# Mutating a minibinder against quinolinate synthase

The target is quinolinate synthase from Dehalococcoides mccartyi, possibly a single domain of it: MYRELISHKIAELKKERKAIILAHNYQLGEIQDAADFVGDSLELARKAAKVDAGVIVFCGVHFMAETAAILSPEKIVLAPEPRAGCPMADMISGAELREFKSRHPGLPVVCYVNSTAEVKAESDICCTSANAVKVVESLKSDTVLFVPDQYLGAFVKERTSKKIISWPGYCPSHARIKPEDIVNLKKHYPAARVIVHPESRPEVTALADEVLSTGQMVSYATRADVKELIVGTEIGMLYRLRKENPDKLFIPVSEQAVCANMKMTTLPKLLASLENMQTVVSVPEEIRVKAVGAVERMLRVV

The starting minibinder has 74 residues: GRYLEALKRFRREYLKRRAATGATSITAAELSEFLKIAVKFRREDDDDDDDREKRREKRRKKRELIWKYLLEMA

This is the structural model for those sequences.
């Protein structure tokens, strides 16, 4: 009843504010249910860029809302919980990237969207886990710098002839996924296929039938020949997979693969965001104009 | 390649130890060492192949071999 009341008020305010609600696949189920669109980082960036709504409420982590603000400075981008960060994004600073570039003159920088606006401003092109291989392949250089995720970098390296020089960042949430857990689950569910996220450690991806972004996991789960999946990603993904495939079995590799920042957005905070038109996410214009090129170039790679 | 041979050697030595000691399960430490070799095996020869379909097939075959050995040891 309380949740139903809040959801009703959110729907009313959404219409009044002419707002669209975007949510990432790792958000709480009640947030995903309240959203107009649920997707991975690439899908959300594309959706944010093309919507006509003047107000976007972005249910995710800070870099995602920041990316929307970079692309659409004329729109009001609201983050219900502005303190929902991304530890991986903080593993490289703009200054550290400039120093890294100085050690590799002339090489293009591919930066994962899980990065700050300052890092994007110093980069040639962004990528997501869904398009990282295509983005790297789109570049003329035979060698690229890849920031901040070394494991996504390793995933790309295995799928291109290009040399990848990676920053040693990583996602702490996906690092909690252990290969032992996959081996043990496979004993109990021998017919289940194993899918994992590219942010996973190499020992984990070596065991996977497919290494997929969250959007690609959604598509993969719909295959007629897929009935049981062992899912190696952040636990929030299970909600969407089960909702869309109620007759299939989805088993998390680890109940401990939780991104606390993705759980900080709640229905009361979403409601308050629309009630108060807070918190507005903005990027200093001097940084935005540098960063927008890298994000837009990513969006043009299909 | 040398990582394929390392993988085979690990399997051979592990099964010899298990046979000598009886009902021993692979330990976390042993699994970790096997997987370090498996990651290098997965990456072996990737730089030489521009054919996307051939690369997918190689990855699939390597994954199947890794699991074959894991199921024998686990």
């Amino acid at each position: 009843m309380y949740r139903e009341l809040i959801s009703h008020k959110i729907a009313e305010l959404k219409k009044e504010r002419k707002a669209i609600i975007l949510a990432h696949n790792y958000q709480l189920g009640e947030i995903q249910d309240a959203a107009d669109f649920v997707g991975d980082s690439l899908e959300l960036a594309r959706k944010a860029a093309k919507v006509d709504a003047g107000v976007i409420v972005f249910c995710g982590v800070h870099f995602m809302a920041e990316t929307a603000a970079i692309l659409s400075p004329e729109k009001i981008v609201l983050a219900p919980e502005p303190r929902a960060g991304c530890p991986m994004a903080d593993m490289i600073s703009g200054a550290e990237l400039r120093e890294f570039k100085s050690r590799h003159p002339g090489l293009p920088v591919v930066c994962y969207v899980n990065s700050t606006a300052e890092v994007k401003a110093e980069s040639d092109i962004c990528c997501t886990s869904a398009n990282a291989v295509k983005v790297v392949e789109s570049l003329k250089s035979d060698t690229v710098l890849f920031v901040p995720d070394q494991y996504l970098g390793a995933f790309v390296k295995e799928r291109t002839s290009k040399k990848i020089i990676s920053w040693p960042g990583y996602c702490p949430s996906h690092a909690r996924i252990k290969p032992e857990d996959i081996v043990n689950l496979k004993k109990h569910y021998p017919a289940a296929r194993v899918i994992v996220h590219p942010e996973s450690r190499p020992e984990v991806t070596a065991l996977a039938d497919e290494v997929l972004s969250t959007g690609q996991m959604v598509s993969y789960a719909t295959r007629a020949d897929v009935k049981e999946l062992i899912v190696g990603t952040e636990i929030g993904m299970l909600y969407r997979l089960r909702k869309e495939n109620p007759d299939k079995l989805f088993i998390p590799v680890s109940e401990q693969a939780v991104c606390a920042n993705m759980k900080m957005t709640t229905l009361p905070k979403l409601l308050a965001s629309l009630e108060n038109m807070q918190t507005v996410v903005s990027v200093p214009e001097e940084i935005r104009v540098k960063a927008v090129g890298a994000v837009e170039r990513m969006l043009r790679v299909v | 390649g040398r990582y394929l041979e390392a993988l085979k050697r690990f399997r051979r030595e592990y099964l010899k130890r298990r046979a000598a000691t009886g009902a021993t399960s692979i330990t976390a430490a042993e699994l970790s060492e096997f997987l370090k070799i498996a990651v290098k095996f997965r990456r072996e020869d990737d730089d030489d192949d521009d054919d996307r379909e051939k690369r997918r097939e190689k990855r699939r075959k390597k994954r199947e071999l890794i699991w074959k050995y894991l199921l024998e040891m686990a």

The site is mostly helical. Binder Leu31, Leu35 and Val39 on helix 2, with Trp67 on helix 3, cover a patch that includes target Pro179, Ile182, Val183, Pro202 and Leu207. Binder arginines meet charged target residues at Glu158, Arg159 and Asp209.

All structures here are computed, and outcomes reflect predicted interface scores, not measured affinities. Each variant is compared with the parent sequence, the best design so far. Residues numbered up to 74 are the binder's, and higher numbers are the target's.

Variant 1. Asp50His changes a loop residue with no stable contact, while Arg59Asp replaces a helix 3 arginine lying against the similarly charged target Arg159. The pair is inferior by the score. Neither new residue holds a contact, so lost packing may outweigh any relief of charge repulsion, though the two mutations are not separated.

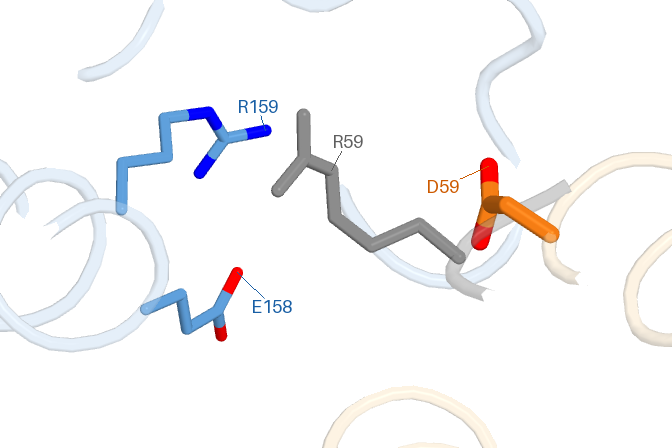
Arg59Asp near target Glu158 and Arg159, with the old side chain gray, the new one orange and target residues blue. Throughout, dashed lines are the polar contacts of just the one model drawn; only those that persist from model to model count as bonds in the text.

Variant 2. Asp48Ala removes a negative charge from a loop position without a lasting target contact. The score is essentially unchanged, and the parent sequence stays. Ala48 does not engage the target either, and a new salt bridge from binder Arg56 to target Glu210 brings no evident benefit.

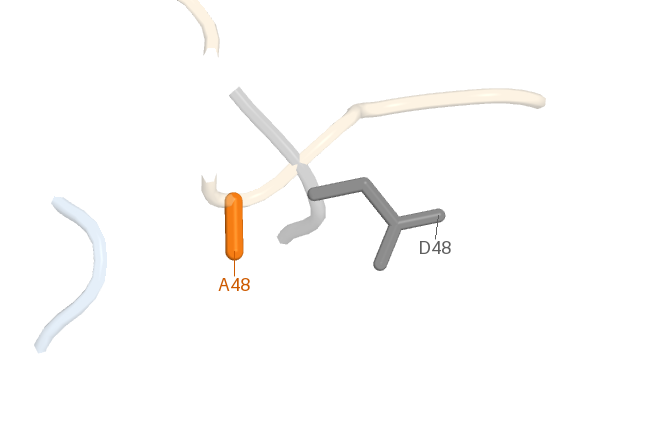
Asp48Ala, with no target residue near enough to draw.

Variant 3. Arg63Glu reverses the charge of a helix 3 residue that forms a salt bridge with target Asp209 and a hydrogen bond to the Ala208 backbone. This is a far poorer predicted binder, and it cannot be placed reliably on the target. Glutamate cannot donate that hydrogen bond and probably repels Asp209.

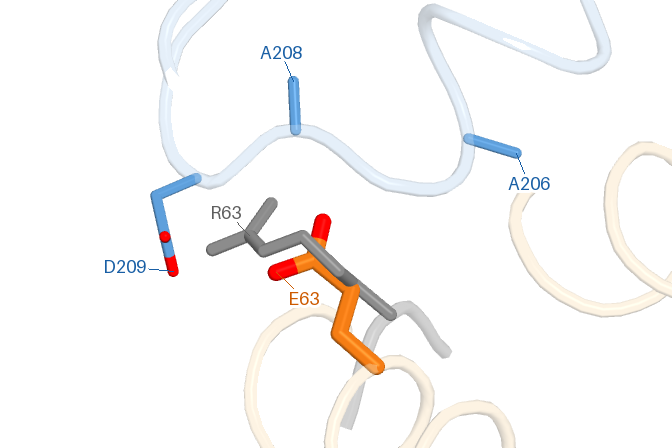
Arg63Glu with target Ala206, Ala208 and Asp209.

Variant 4. Ile26Met alters a loop residue with no regular partner. Arg42Leu, on helix 2, replaces an arginine that pairs with target Glu158, hydrogen-bonds to Thr205 and rests on Ala206. Predicted binding stays about level, and neither mutation is kept. Leu42 retains only the Ala206 contact, and binder Arg63 loses its salt bridge, suggesting that these polar links are dispensable in this setting.

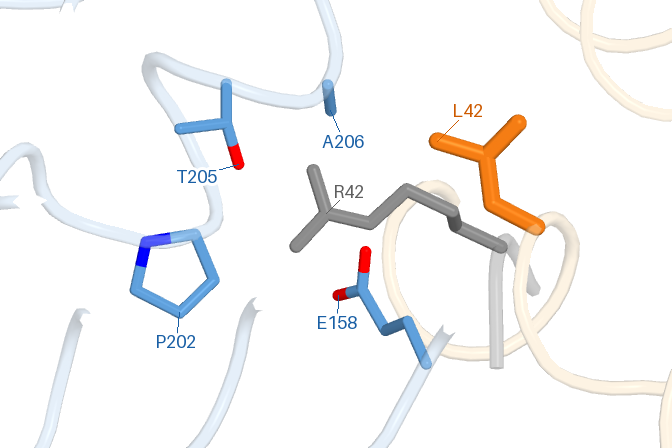
Arg42Leu with target Glu158, Pro202, Thr205 and Ala206.

Variant 5. Leu31Ile reshapes a side chain lying on target Glu180 and Val183, and Arg63Ile removes the arginine that engages Ala208 and Asp209. The result is a poorer predicted binder. Ile31 keeps both partners, whereas Ile63 only grazes Ala206, Leu207 and Ala208. Position 63 is therefore the likelier cause, although neither mutation is tested alone.

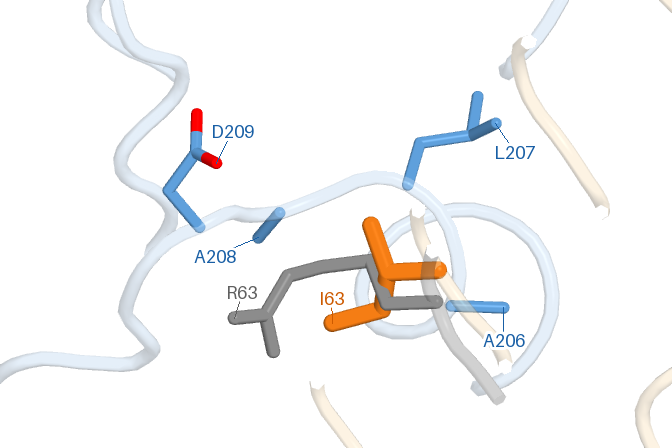
Arg63Ile beside target Ala206 through Asp209.

Variant 6. Leu70Trp enlarges a helix 3 residue that lightly brushes target Val183 and Leu207. By the score, it is far inferior. No dependable bound arrangement emerges, so contacts cannot explain the loss, but the bulky indole ring may simply lack room.

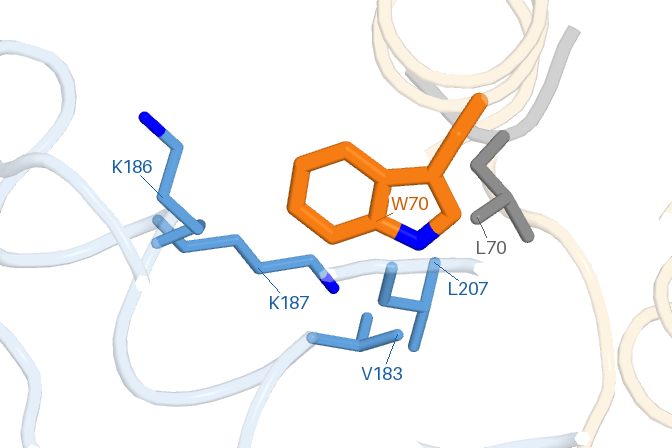
Leu70Trp with target Val183, Lys186, Lys187 and Leu207.

Variant 7. Val39Asp puts a carboxylate where valine sits against target Pro202 and Glu203. A much poorer predicted binder results. The binder shifts, Asp39 lies near the negative target Glu158, and binder Leu35 loses its contact with Glu203. An acid probably suits this spot badly because it gives up nonpolar packing among acidic neighbours.

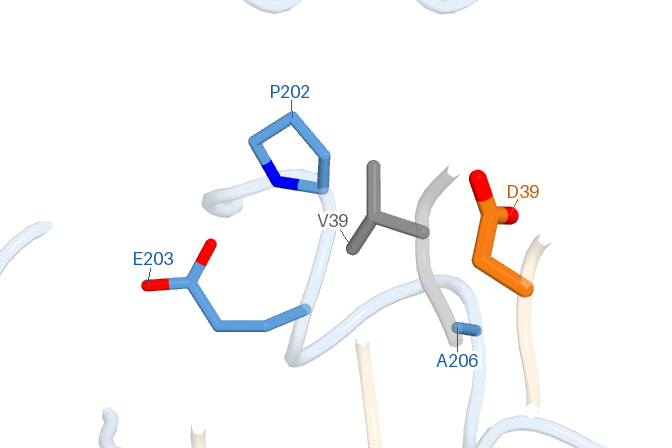
Val39Asp with target Pro202, Glu203 and Ala206.

Variant 8. Arg43Tyr replaces a helix 2 arginine salt-bridged to target Glu158, and Arg55Val shortens a helix 3 residue that skims Arg159, Thr160 and Ser161. Together they are inferior by the score. Tyr43 lies against Glu158 and hydrogen-bonds to it, while Val55 has no stable partner. Either mutation could be responsible; valine is also generally unfavorable in helices.

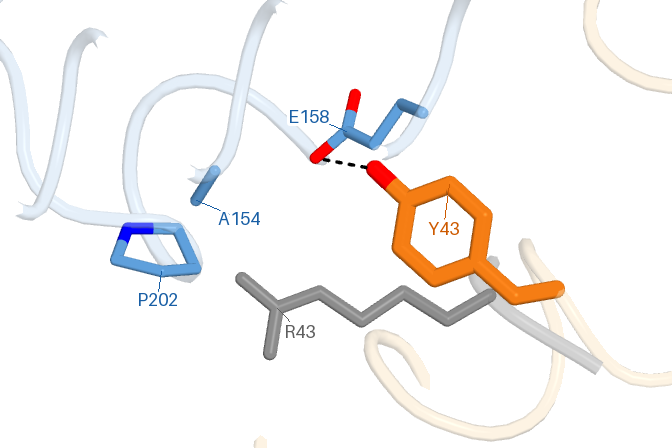
Arg43Tyr with target Ala154, Glu158 and Pro202.

Variant 9. Arg43Leu replaces the same partner of target Glu158, this time alongside Asp48Ala at the noncontacting loop position. The variant is a better predicted binder and becomes the parent sequence. Leu43 rests on Glu158 without a salt bridge, and Ala48 remains free. Since Asp48Ala alone makes little difference, Leu43 probably supplies the gain, perhaps by preserving packing while thinning the binder's crowded positive charges.

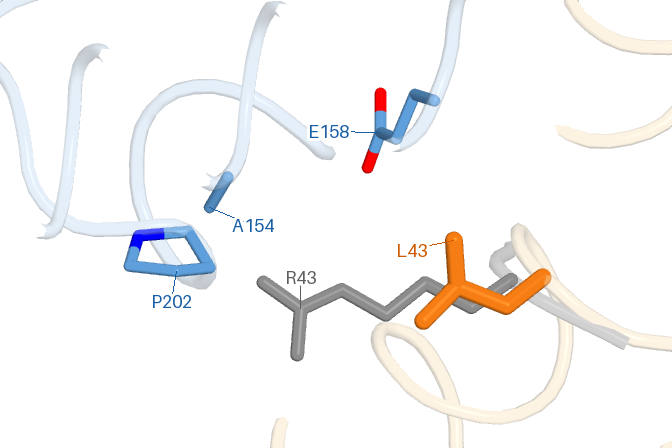
Arg43Leu with target Ala154, Glu158 and Pro202.

Variant 10. Ala28His enlarges a helix 2 residue just reaching target Glu180. Arg42Glu reverses a charge that pairs with Glu158, near Arg159 and Ala206. This combination is inferior by the score. His28 gains a hydrogen bond to Glu180, but Glu42 disengages and binder Leu43 loses its hold on Glu158. Leucine is tolerated at position 42 in variant 4, so repulsion from Glu158 is a plausible cause.

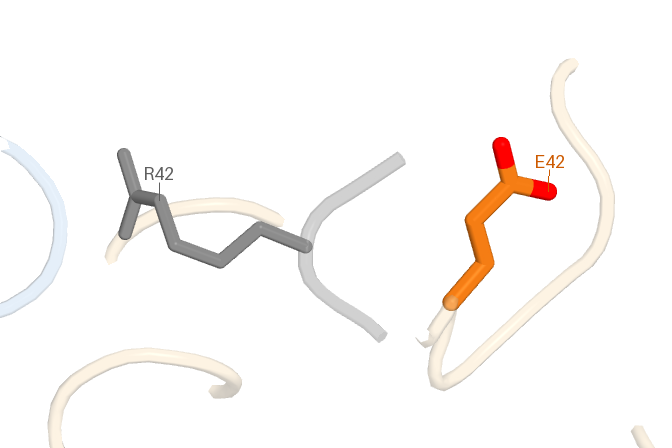
Arg42Glu, with the old binder overlaid on the new pose and no target residue near enough to draw.

Variant 11. Arg52Gln neutralizes a helix 3 residue without a stable contact, and Ala74Gln lengthens the last residue, which grazes target Val183 and Lys187. The variant is superior by the score, and both mutations carry forward. Gln52 hydrogen-bonds to the backbone of target Arg159, and Gln74 to Lys187. Either new bond, or both, may account for the gain.

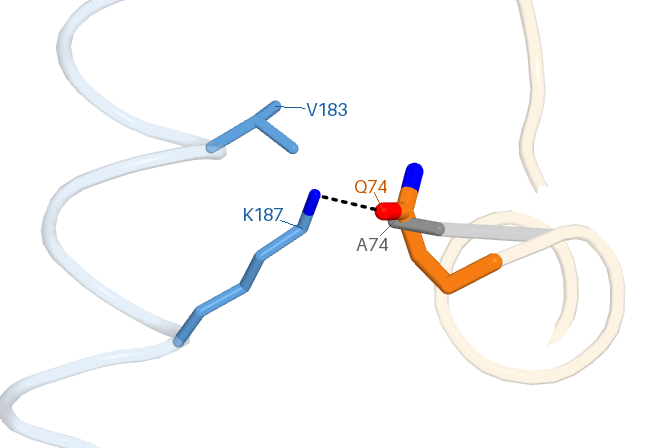
Ala74Gln with target Val183 and Lys187.

Variant 12. Ala48Leu enlarges a loop residue now brushing target Ser161, while Arg63Ile again removes the partner of Ala208 and Asp209. The pair makes a far poorer predicted binder. Leu48 settles against Thr160 and Ser161, and Ile63 against Ala208, but both polar links at position 63 vanish. Their combined loss is the likely reason, consistent with variants 3 and 5.

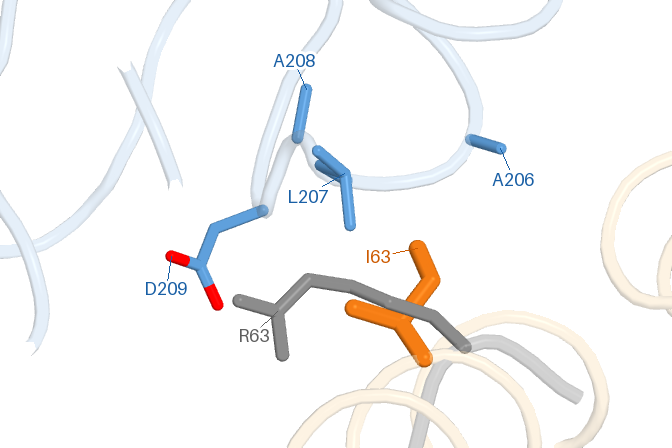
Arg63Ile with target Ala206, Leu207, Ala208 and Asp209.

Variant 13. Asp46Lys reverses the charge of a loop residue with no persistent target contact. It proves superior by the score and joins the parent sequence. Lys46 hydrogen-bonds to the backbones of target Lys157 and Thr160, and binder Arg55 gains a bond to the Arg159 backbone. Lysine probably helps by reaching carbonyl oxygens exposed at the end of a target helix, which favor a positive donor.

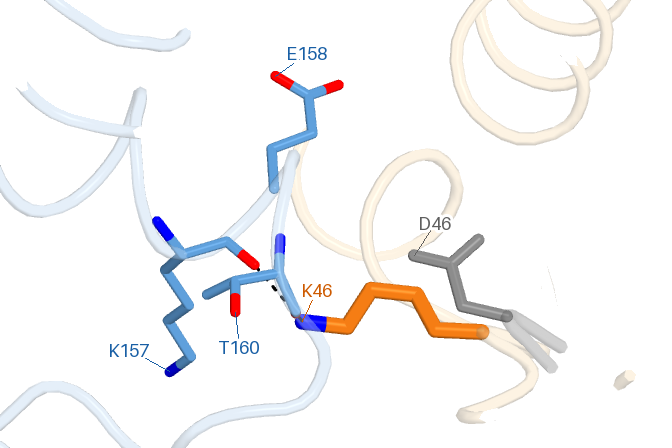
Asp46Lys with target Lys157, Glu158 and Thr160.

Variant 14. Arg42Leu replaces the arginine contacting target Glu158 and Ala206, and Lys46Tyr replaces the lysine bonded to Lys157 and Thr160. This gives a poorer predicted binder. Leu42 keeps Ala206, and Tyr46 lies on Thr160 and Ser161, but the bonds from binder positions 46, 52 and 55 to the target backbone disappear. Given variant 4, losing lysine seems the likelier cause, though the parent sequence differs.

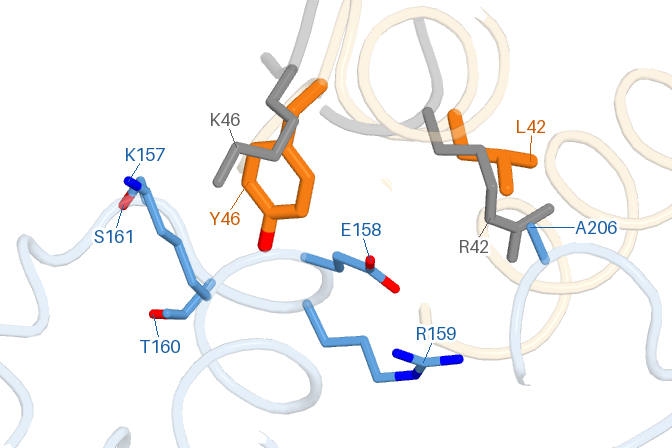
Lys46Tyr and Arg42Leu with target Lys157 through Ser161 and Ala206.

The best design is variant 13, a far better predicted binder than the start, with a confidently modelled interface. It carries Arg43Leu, Asp46Lys, Asp48Ala, Arg52Gln and Ala74Gln: GRYLEALKRFRREYLKRRAATGATSITAAELSEFLKIAVKFRLEDKDADDDQEKRREKRRKKRELIWKYLLEMQ

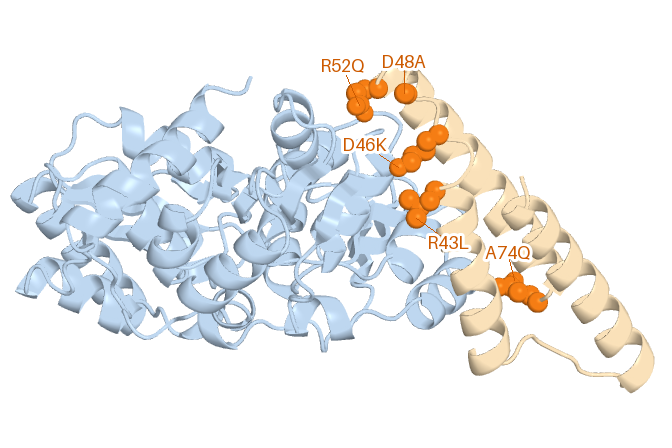
The final complex, with the target pale blue, the binder pale orange and side chains that differ from the start as orange spheres.

For this target, the predictions favor a nonpolar core of binder Leu31, Leu35, Val39 and Trp67 over the patch around target Val183, Pro202 and Leu207, although Leu35 and Trp67 are judged from contacts alone. They favor arginine at binder position 63, facing Asp209, and lysine at 46, reaching the backbone of Lys157 and Thr160. Leucine appears to suit position 43, glutamines at 52 and 74 help as a pair, and position 42 accepts arginine or, in one setting, leucine.

The predictions disfavor acids at binder positions 39 and 63 and tryptophan at 70. With less certainty, because the mutations come in pairs, they also argue against acids at 42 and 59, isoleucine at 63 and tyrosine at 46.